The target was dynein axonemal light chain 1 from Stramenopiles.

Target sequence: MKKLRILSLGRNQIKKIEKLDDVSDTLEELWISYNVVATLDGLSGLTNLTTLYVSNNLIKSWDELDKLANLPKLRDVLFVGNPIYENMSKEEQRLNVLKRIPKVAKIDGDMVKQTERDAAMGQ

Starting nanobody, numbered sequentially along its chain: QVQLVESGGGLVQAEGSLRLSCLVSGDIGDDYALGWYRQAPGKQREFVARIYLGIAIKYADSVRGRFTISKDNSKKTLYLQMGSLQPEDTAVYYCRLIGDSDYWGQGTQVTVSS

Folding the sequences together gives this model.
């Protein structure tokens, strides 16, 4: 795979994100919504990744989002439909995502506002 | 299988408006993006706008603020509302579905005269 920028893997019953080495230096977007992913391992080599759509999966621990913090270009994420959001207001969901991935620009389809960044940083 | 049929192109004067439609038929599933691309004479096909799962919308910088992408799920139709059109928007516009497979329409010509 020479120039794959977008990888679409939705609705495939995937449990584990793996085997992305061949596209790690070109991949900009990973669409893996509607799977059974519970952990966000396997993404660390995706240094050009700007977009991660993992809506409607089985992510339930905020520690999984910490694994995304070192992705230098990650700006656009979808987590809606994961257990991690249960019993939380939308405002709480967004602040928790920002605390774990401070550079993100868009969460669940809505741009991050400066007031949200200030709140996540303790301002 | 999946078919994409564009319509709504034509000739329009600068600063005018057009709405493009793309009728989507066939079984497209639930995990997909629908988008618009365009190709001007002598240029490579370029991204215009995209909507993923009805949630995540992206626009090319050149059209942000002037174009609006939307989808009517009941009519299975993707729209591109184009406003403030300029001669530089002249191109063949293509509808695209990205999912398990990658599908393109045949395109519709938009010509903006000065």
């Amino acid at each position: 795979m020479k120039k794959l920028r977008i990888l679409s893997l939705g609705r495939n019953q995937i449990k584990k994100i793996e085997k992305l080495d061949d596209v790690s230096d070109t991949l900009e977007e990973l669409w893996i919504s509607y799977n059974v992913v519970a952990t966000l391992d396997g993404l660390s080599g995706l240094t050009n990744l700007t977009t991660l759509y993992v809506s409607n999966n089985l992510i339930k621990s905020w520690d999984e989002l910490d694994k995304l913090a070192n992705l230098p270009k990650l700006r656009d994420v979808l987590f809606v439909g994961n257990p991690i959001y249960e019993n939380m207001s939308k405002e709480e969901q967004r602040l928790n995502v920002l605390k774990r991935i401070p550079k993100v620009a868009k969460i669940d389809g809505d741009m991050v506002k400066q007031t949200e960044r200030d709140a996540a940083m303790g301002q | 299988q999946v078919q994409l049929v564009e319509s709504g192109g034509g000739l329009v004067q600068a600063e005018g408006s057009l709405r493009l439609s793309c009728l989507v038929s066939g079984d497209i599933g639930d995990d997909y993006a629908l988008g618009w691309y365009r190709q001007a004479p002598g240029k490579q096909r370029e991204f215009v706008a995209r909507i993923y799962l009805g949630i995540a919308i992206k626009y090319a910088d050149s059209v942000r603020g002037r174009f609006t992408i939307s989808k009517d799920n009941s009519k299975k139709t993707l729209y591109l509302q184009m406003g403030s059109l300029q001669p530089e928007d002249t191109a063949v516009y293509y509808c695209r579905l990205i999912g398990d497979s990658d599908y393109w329409g045949q395109g519709t010509q938009v010509t903006v005269s000065s």

All structures and binding outcomes here were computed predictions, and none was measured experimentally.

The first design made the substitutions D31F+R50M in the starting nanobody, the initial baseline. D31, in CDR1, had hydrogen-bonded to the backbone of target G10 and packed against G10 and R11. R50, in CDR2, had formed a salt bridge with target E29 and a hydrogen bond with target Y53. Applied to the baseline, the pair was predicted to strongly disfavor binding. The model could not place the variant reliably, perhaps because neither hydrophobic replacement could supply those polar bonds.

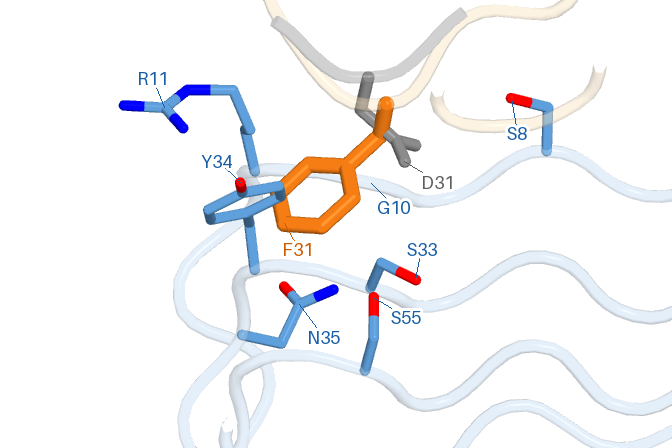
D31F near target G10 and R11, overlaid on the earlier pose, with the old side chain gray, the new one orange and target residues blue. Each close-up shows one of several predicted models, with close polar atoms joined by dashes; the text counts only contacts that most of the models share.

Next came D30E+R50H. D30, in CDR1, had lain against target R11 in a salt bridge, while R50 paired with target E29. The predicted bottom line was poorer binding, and the binding mode became uncertain. Glutamate kept the negative charge, whereas histidine is shorter than arginine and mostly neutral, so a lost pairing with E29 was a plausible but unproven cause.

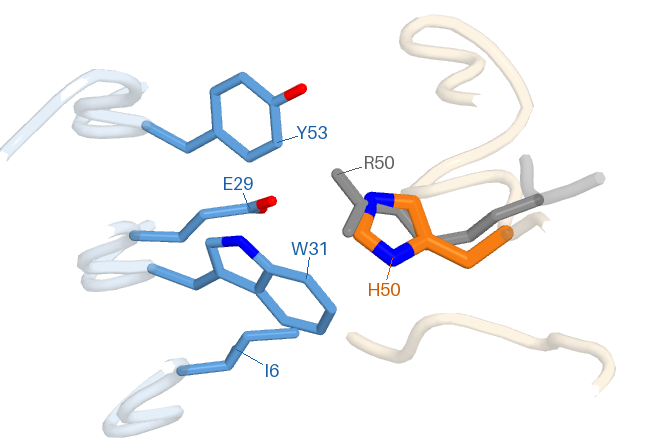
R50H with target E29, W31 and Y53.

A33I enlarged a CDR1 alanine that had rested against target W31. As a variant of the baseline, it was predicted to be a much weaker binder. No dependable pose emerged, suggesting that the space beside the tryptophan ring suited a methyl group but not a branched side chain.

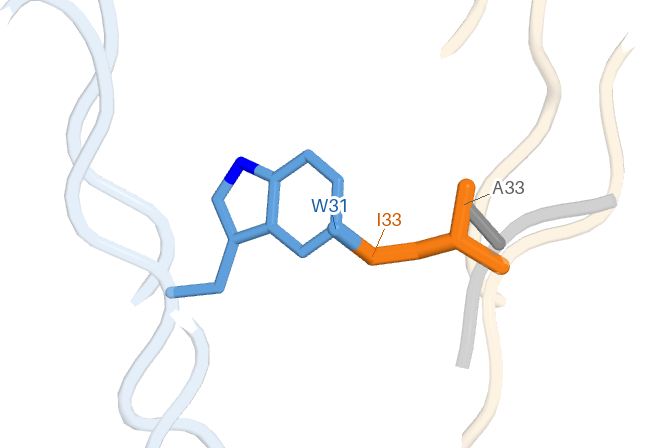
A33I beside target W31.

In L53F+D100N, the CDR2 leucine had packed against target Y34, and the CDR3 aspartate had made no steady target contact. With these substitutions, the binder appeared in the model to bind more tightly, and it became the baseline. F53 reached target R11 as well as Y34, while N100 packed on target S8 and hydrogen-bonded to its backbone. Binder D31 gained hydrogen bonds to the backbone of target L9 and, through its own backbone, to S8. Binder D30 traded its R11 salt bridge for a backbone hydrogen bond, and binder Y52 lost its bond to target S33. Either substitution could have been responsible for the gain.

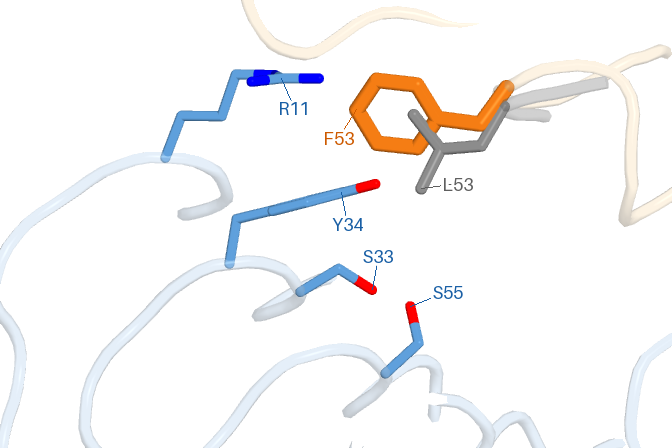
L53F with target R11 and Y34.

F53L restored the leucine in place of the phenylalanine lying against target R11 and Y34. Applied to the baseline, it was predicted to strongly favor binding and was carried forward. L53 packed only on Y34, and the backbone bond from binder D30 to R11 disappeared, so the contacts did not explain the gain. However, the new baseline differed from the start only by D100N, which isolated that substitution as beneficial. An amide can donate hydrogen bonds to a backbone carbonyl, unlike a carboxylate, and this may have helped beside target S8.

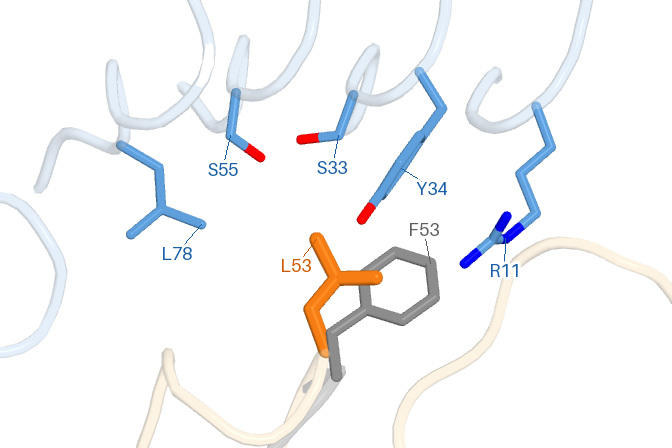
F53L with target R11 and Y34.

I98L moved the branch point of a CDR3 side chain that had packed against target W31. The bottom line was much poorer predicted binding. L98 still met W31 and also reached target I6, while binder Y52 gained contact with target L78. These added contacts offered no explanation for the loss.

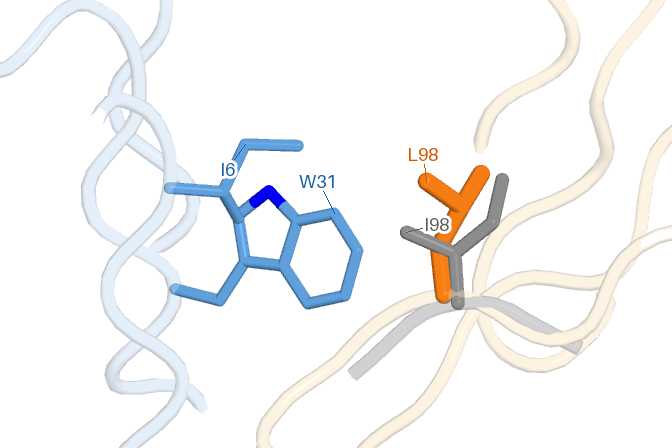
I98L with target I6 and W31.

D30G+I98L paired that substitution with removal of the D30 side chain, which had rested on target R11, while I98 had rested on target W31. This variant was predicted to be a stronger binder and became the baseline, with both substitutions kept. G30 only grazed R11, and L98 only grazed target I6 and W31. Since I98L alone had done badly, D30G evidently made the difference in this background. Glycine's flexibility may have let CDR1 settle more comfortably, though it was never tested alone.

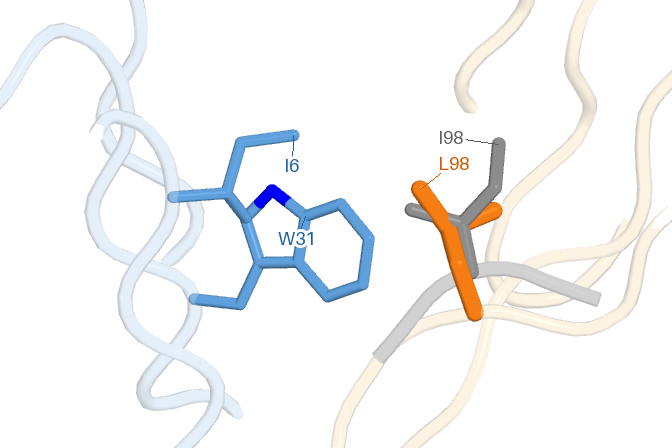
I98L, in the design also carrying D30G, with target I6 and W31.

D31N+L53P followed. D31 now hydrogen-bonded to target S8 through both side chain and backbone, bonded to the backbone of target G10, and packed on both. L53 lay against target Y34. With this pair, the binder was predicted to bind far less tightly, and its placement became unreliable. Losing the aspartate's charge or constraining CDR2 with proline could each have contributed.

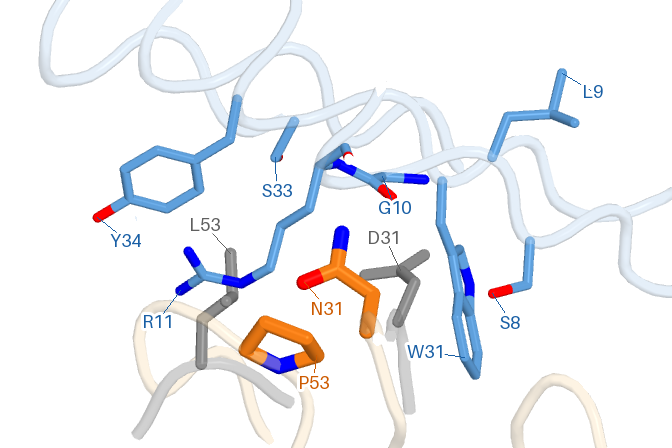
D31N+L53P overlaid on the earlier pose, near target S8, G10 and Y34.

R50E+L53F reversed the charge of the arginine that bonded to target E29 and Y53 and now also packed on target W31, and enlarged the leucine on target Y34. Applied to the baseline, the pair was predicted to sharply disfavor binding. The model found no convincing arrangement. A glutamate facing E29 would be expected to repel it, although F53 had already fared worse than leucine and could have shared the blame.

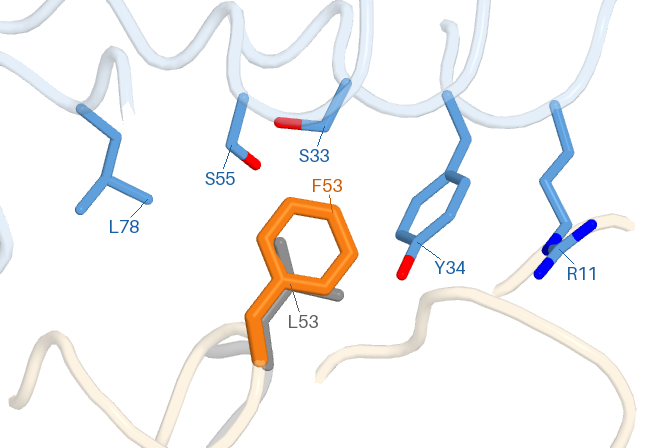
L53F with target R11 and Y34.

In Y32T+I55Q, the CDR1 tyrosine had brushed target S8 and W31, and the CDR2 isoleucine had packed against target L78. The predicted bottom line was poorer binding. T32 still brushed W31, and Q55 kept the L78 contact while adding hydrogen bonds to target S55 and N56. Binder G30, D31 and Y52 also gained contacts. The extra bonds may not have repaid the cost of burying a polar amide, or the tyrosine may have supported its loop.

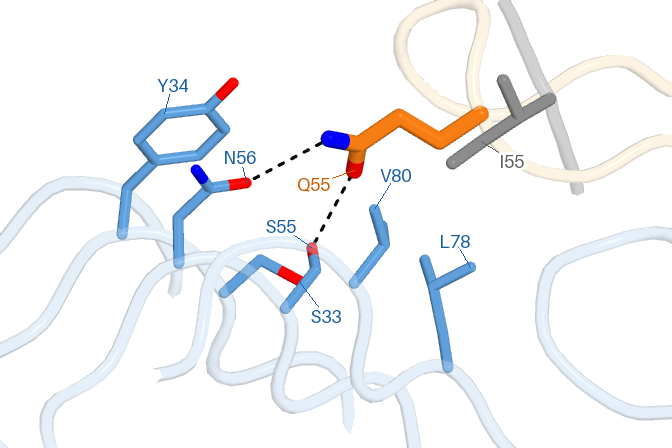
I55Q with target S55, N56 and L78.

G30S+I55D altered the glycine that skimmed target R11 and the isoleucine on target L78. As a variant of the baseline, it was predicted to be a much weaker binder, with no well-defined pose. A charged carboxylate would be a poor neighbor for L78, and serine may have taken away useful loop flexibility.

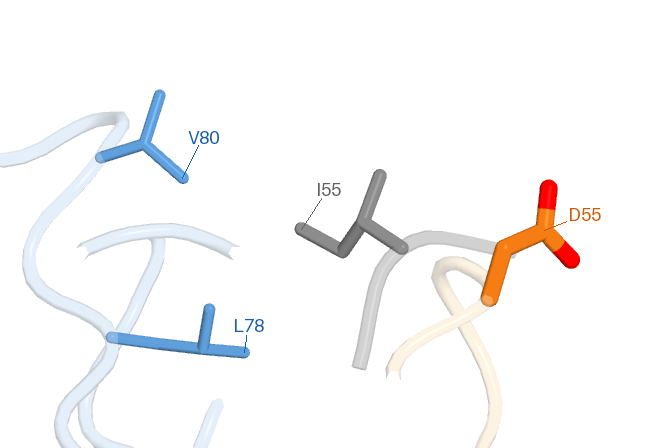
I55D with target L78 and V80.

R50L+L53I replaced the arginine engaging target E29, W31 and Y53, along with the leucine on target Y34. With these substitutions, the binder appeared in the prediction to bind far less tightly. Its position on the target was left unresolved. Leucine could provide neither the salt bridge nor the hydrogen bond, which fitted the earlier R50 variants, though each had included a second substitution.

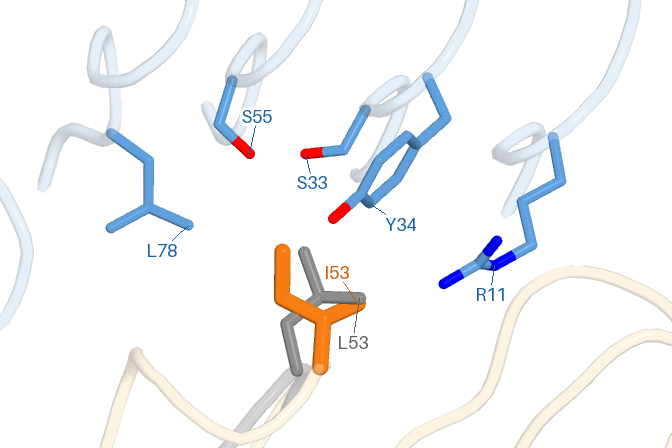
L53I with target R11 and Y34.

G99E added a side chain at a CDR3 position that had made only slight contact with target S8 and W31. Applied to the baseline, it was predicted to strongly disfavor binding. E99 packed against S8 and hydrogen-bonded to it, and binder Y52 gained contact with target L78, but binder K58 lost a salt bridge with target D76. Accommodating the glutamate may have shifted the binder at the expense of that more distant pairing.

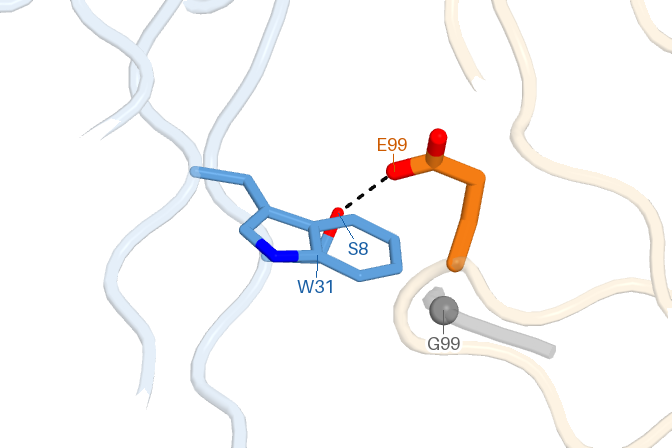
G99E with target S8 and W31.

Y52P removed a CDR2 aromatic ring that had packed against target W31 and Y53. The bottom line was much poorer predicted binding, and the complex could not be modelled with confidence. Proline probably failed to cover these aromatic residues and may also have distorted the loop.

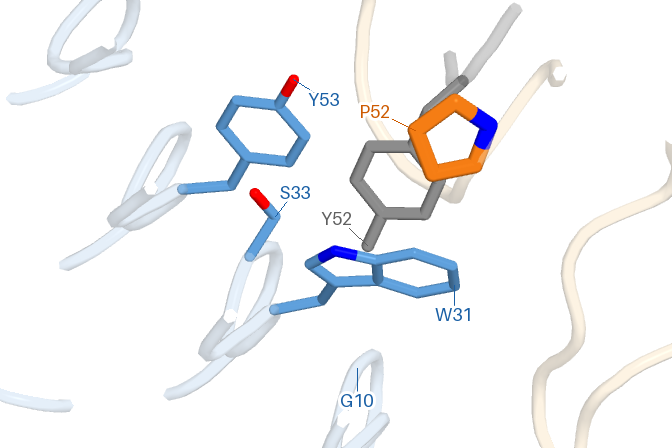
Y52P with target W31 and Y53.

D31S+A56I changed the aspartate bonded to target S8 and G10 and a CDR2 alanine that sat against target Y53 and L78. This variant was predicted to be a far weaker binder than the baseline. No trustworthy pose was found. Serine may have been too short to maintain the hydrogen bonds, or isoleucine too large for the alanine's space.

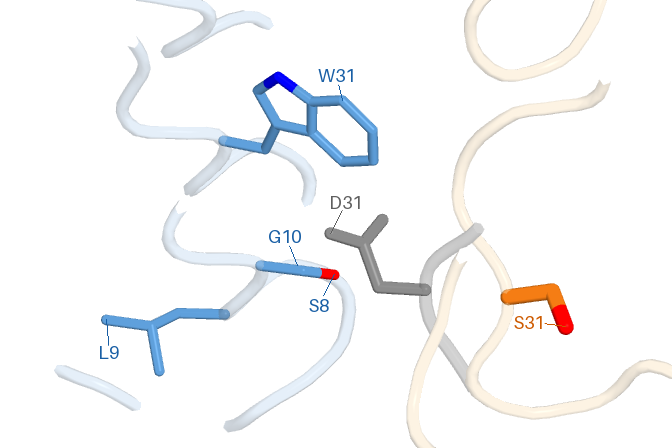
D31S overlaid on the earlier pose, near target S8 and G10.

A33P returned to the alanine against target W31. With it, the binder was predicted to bind much less tightly, and its orientation was again uncertain. Proline adds bulk and removes a backbone hydrogen-bond donor. Together with A33I, this suggested a snug site with little tolerance for a larger residue.

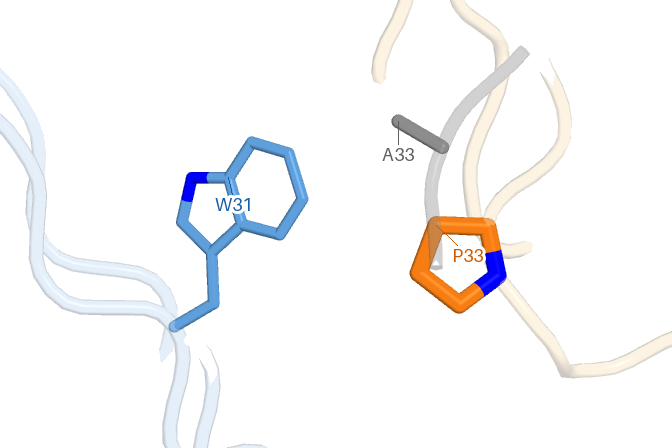
A33P beside target W31.

D31S+L53M altered the aspartate at target S8 and G10 and the leucine at target Y34. Applied to the baseline, the pair was predicted to heavily disfavor binding, and no reliable complex formed in the model. Methionine is a fairly conservative replacement for leucine, so suspicion fell on D31S, although it had not been isolated.

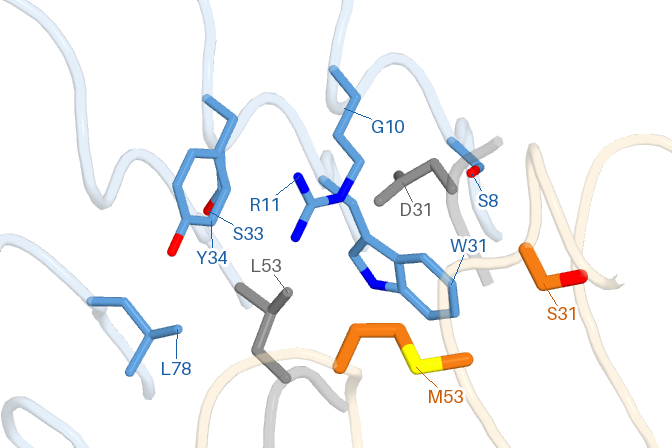
D31S+L53M overlaid on the earlier pose, near target S8, G10 and Y34.

D31N alone removed the charge from the aspartate bonded to target S8 and G10 while preserving its shape. The predicted bottom line was much poorer binding. N31 retained hydrogen bonds to S8 and the G10 backbone and touched target R11, but lost its packing and its own backbone bond with S8. Binder G30 and Y52 gained contacts, while binder K58 left target T51 and D76 for E29. The carboxylate therefore seemed important for seating the binder, consistent with the losses in every design that replaced it.

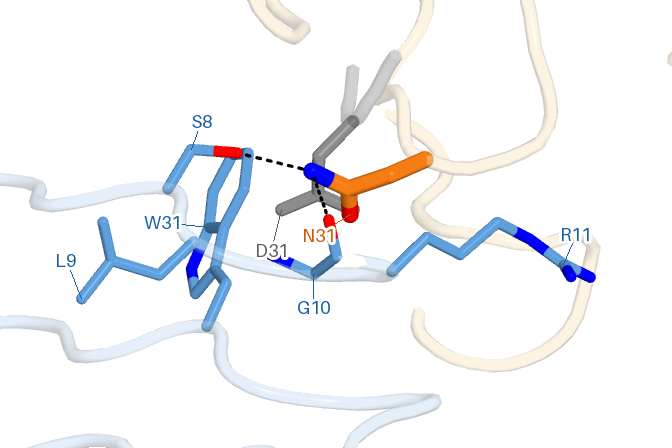
D31N with target S8, G10 and R11.

The best design overall was D30G+I98L+D100N, which had a confidently modelled interface and was predicted to bind far better than the start.

Final sequence: QVQLVESGGGLVQAEGSLRLSCLVSGDIGGDYALGWYRQAPGKQREFVARIYLGIAIKYADSVRGRFTISKDNSKKTLYLQMGSLQPEDTAVYYCRLLGNSDYWGQGTQVTVSS

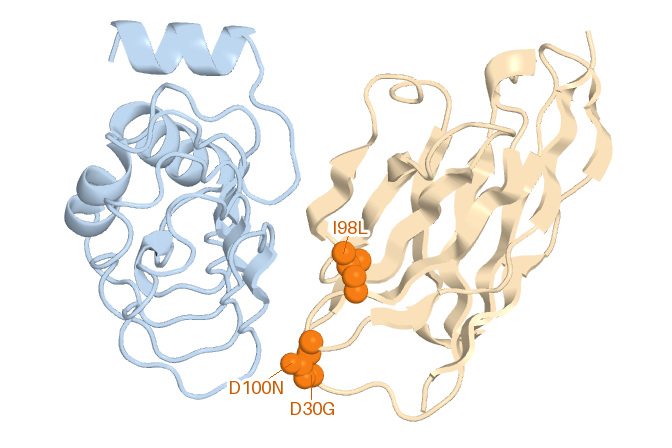
The final complex, with the target pale blue, the binder pale orange and side chains differing from the start as orange spheres.

For this target, the predictions favored a binder with aspartate at 31 to hydrogen-bond with target S8 and G10, and arginine at 50 to engage target E29, W31 and Y53. Target W31 was best met by a small alanine at binder position 33 and an aromatic tyrosine at 52. Compact hydrophobic binder residues covered the neighboring surface, with L53 on target Y34, I55 on target L78, and A56 on target Y53 and L78. The binder's I57 backbone bonded to target K106, and its K58 reached target T51 and D76.

At the edges of the binder's interface, the predictions favored neutral N100 over aspartate, although it was not among the final design's main contacts, and L98 only in company with G30. They argued against replacing binder D31, enlarging A33, placing proline at 52, phenylalanine at 53 or glutamate at 99. With less certainty, because the substitutions came in pairs, they also discouraged replacing R50 or making position 55 polar. Added contacts alone were a poor guide to predicted binding.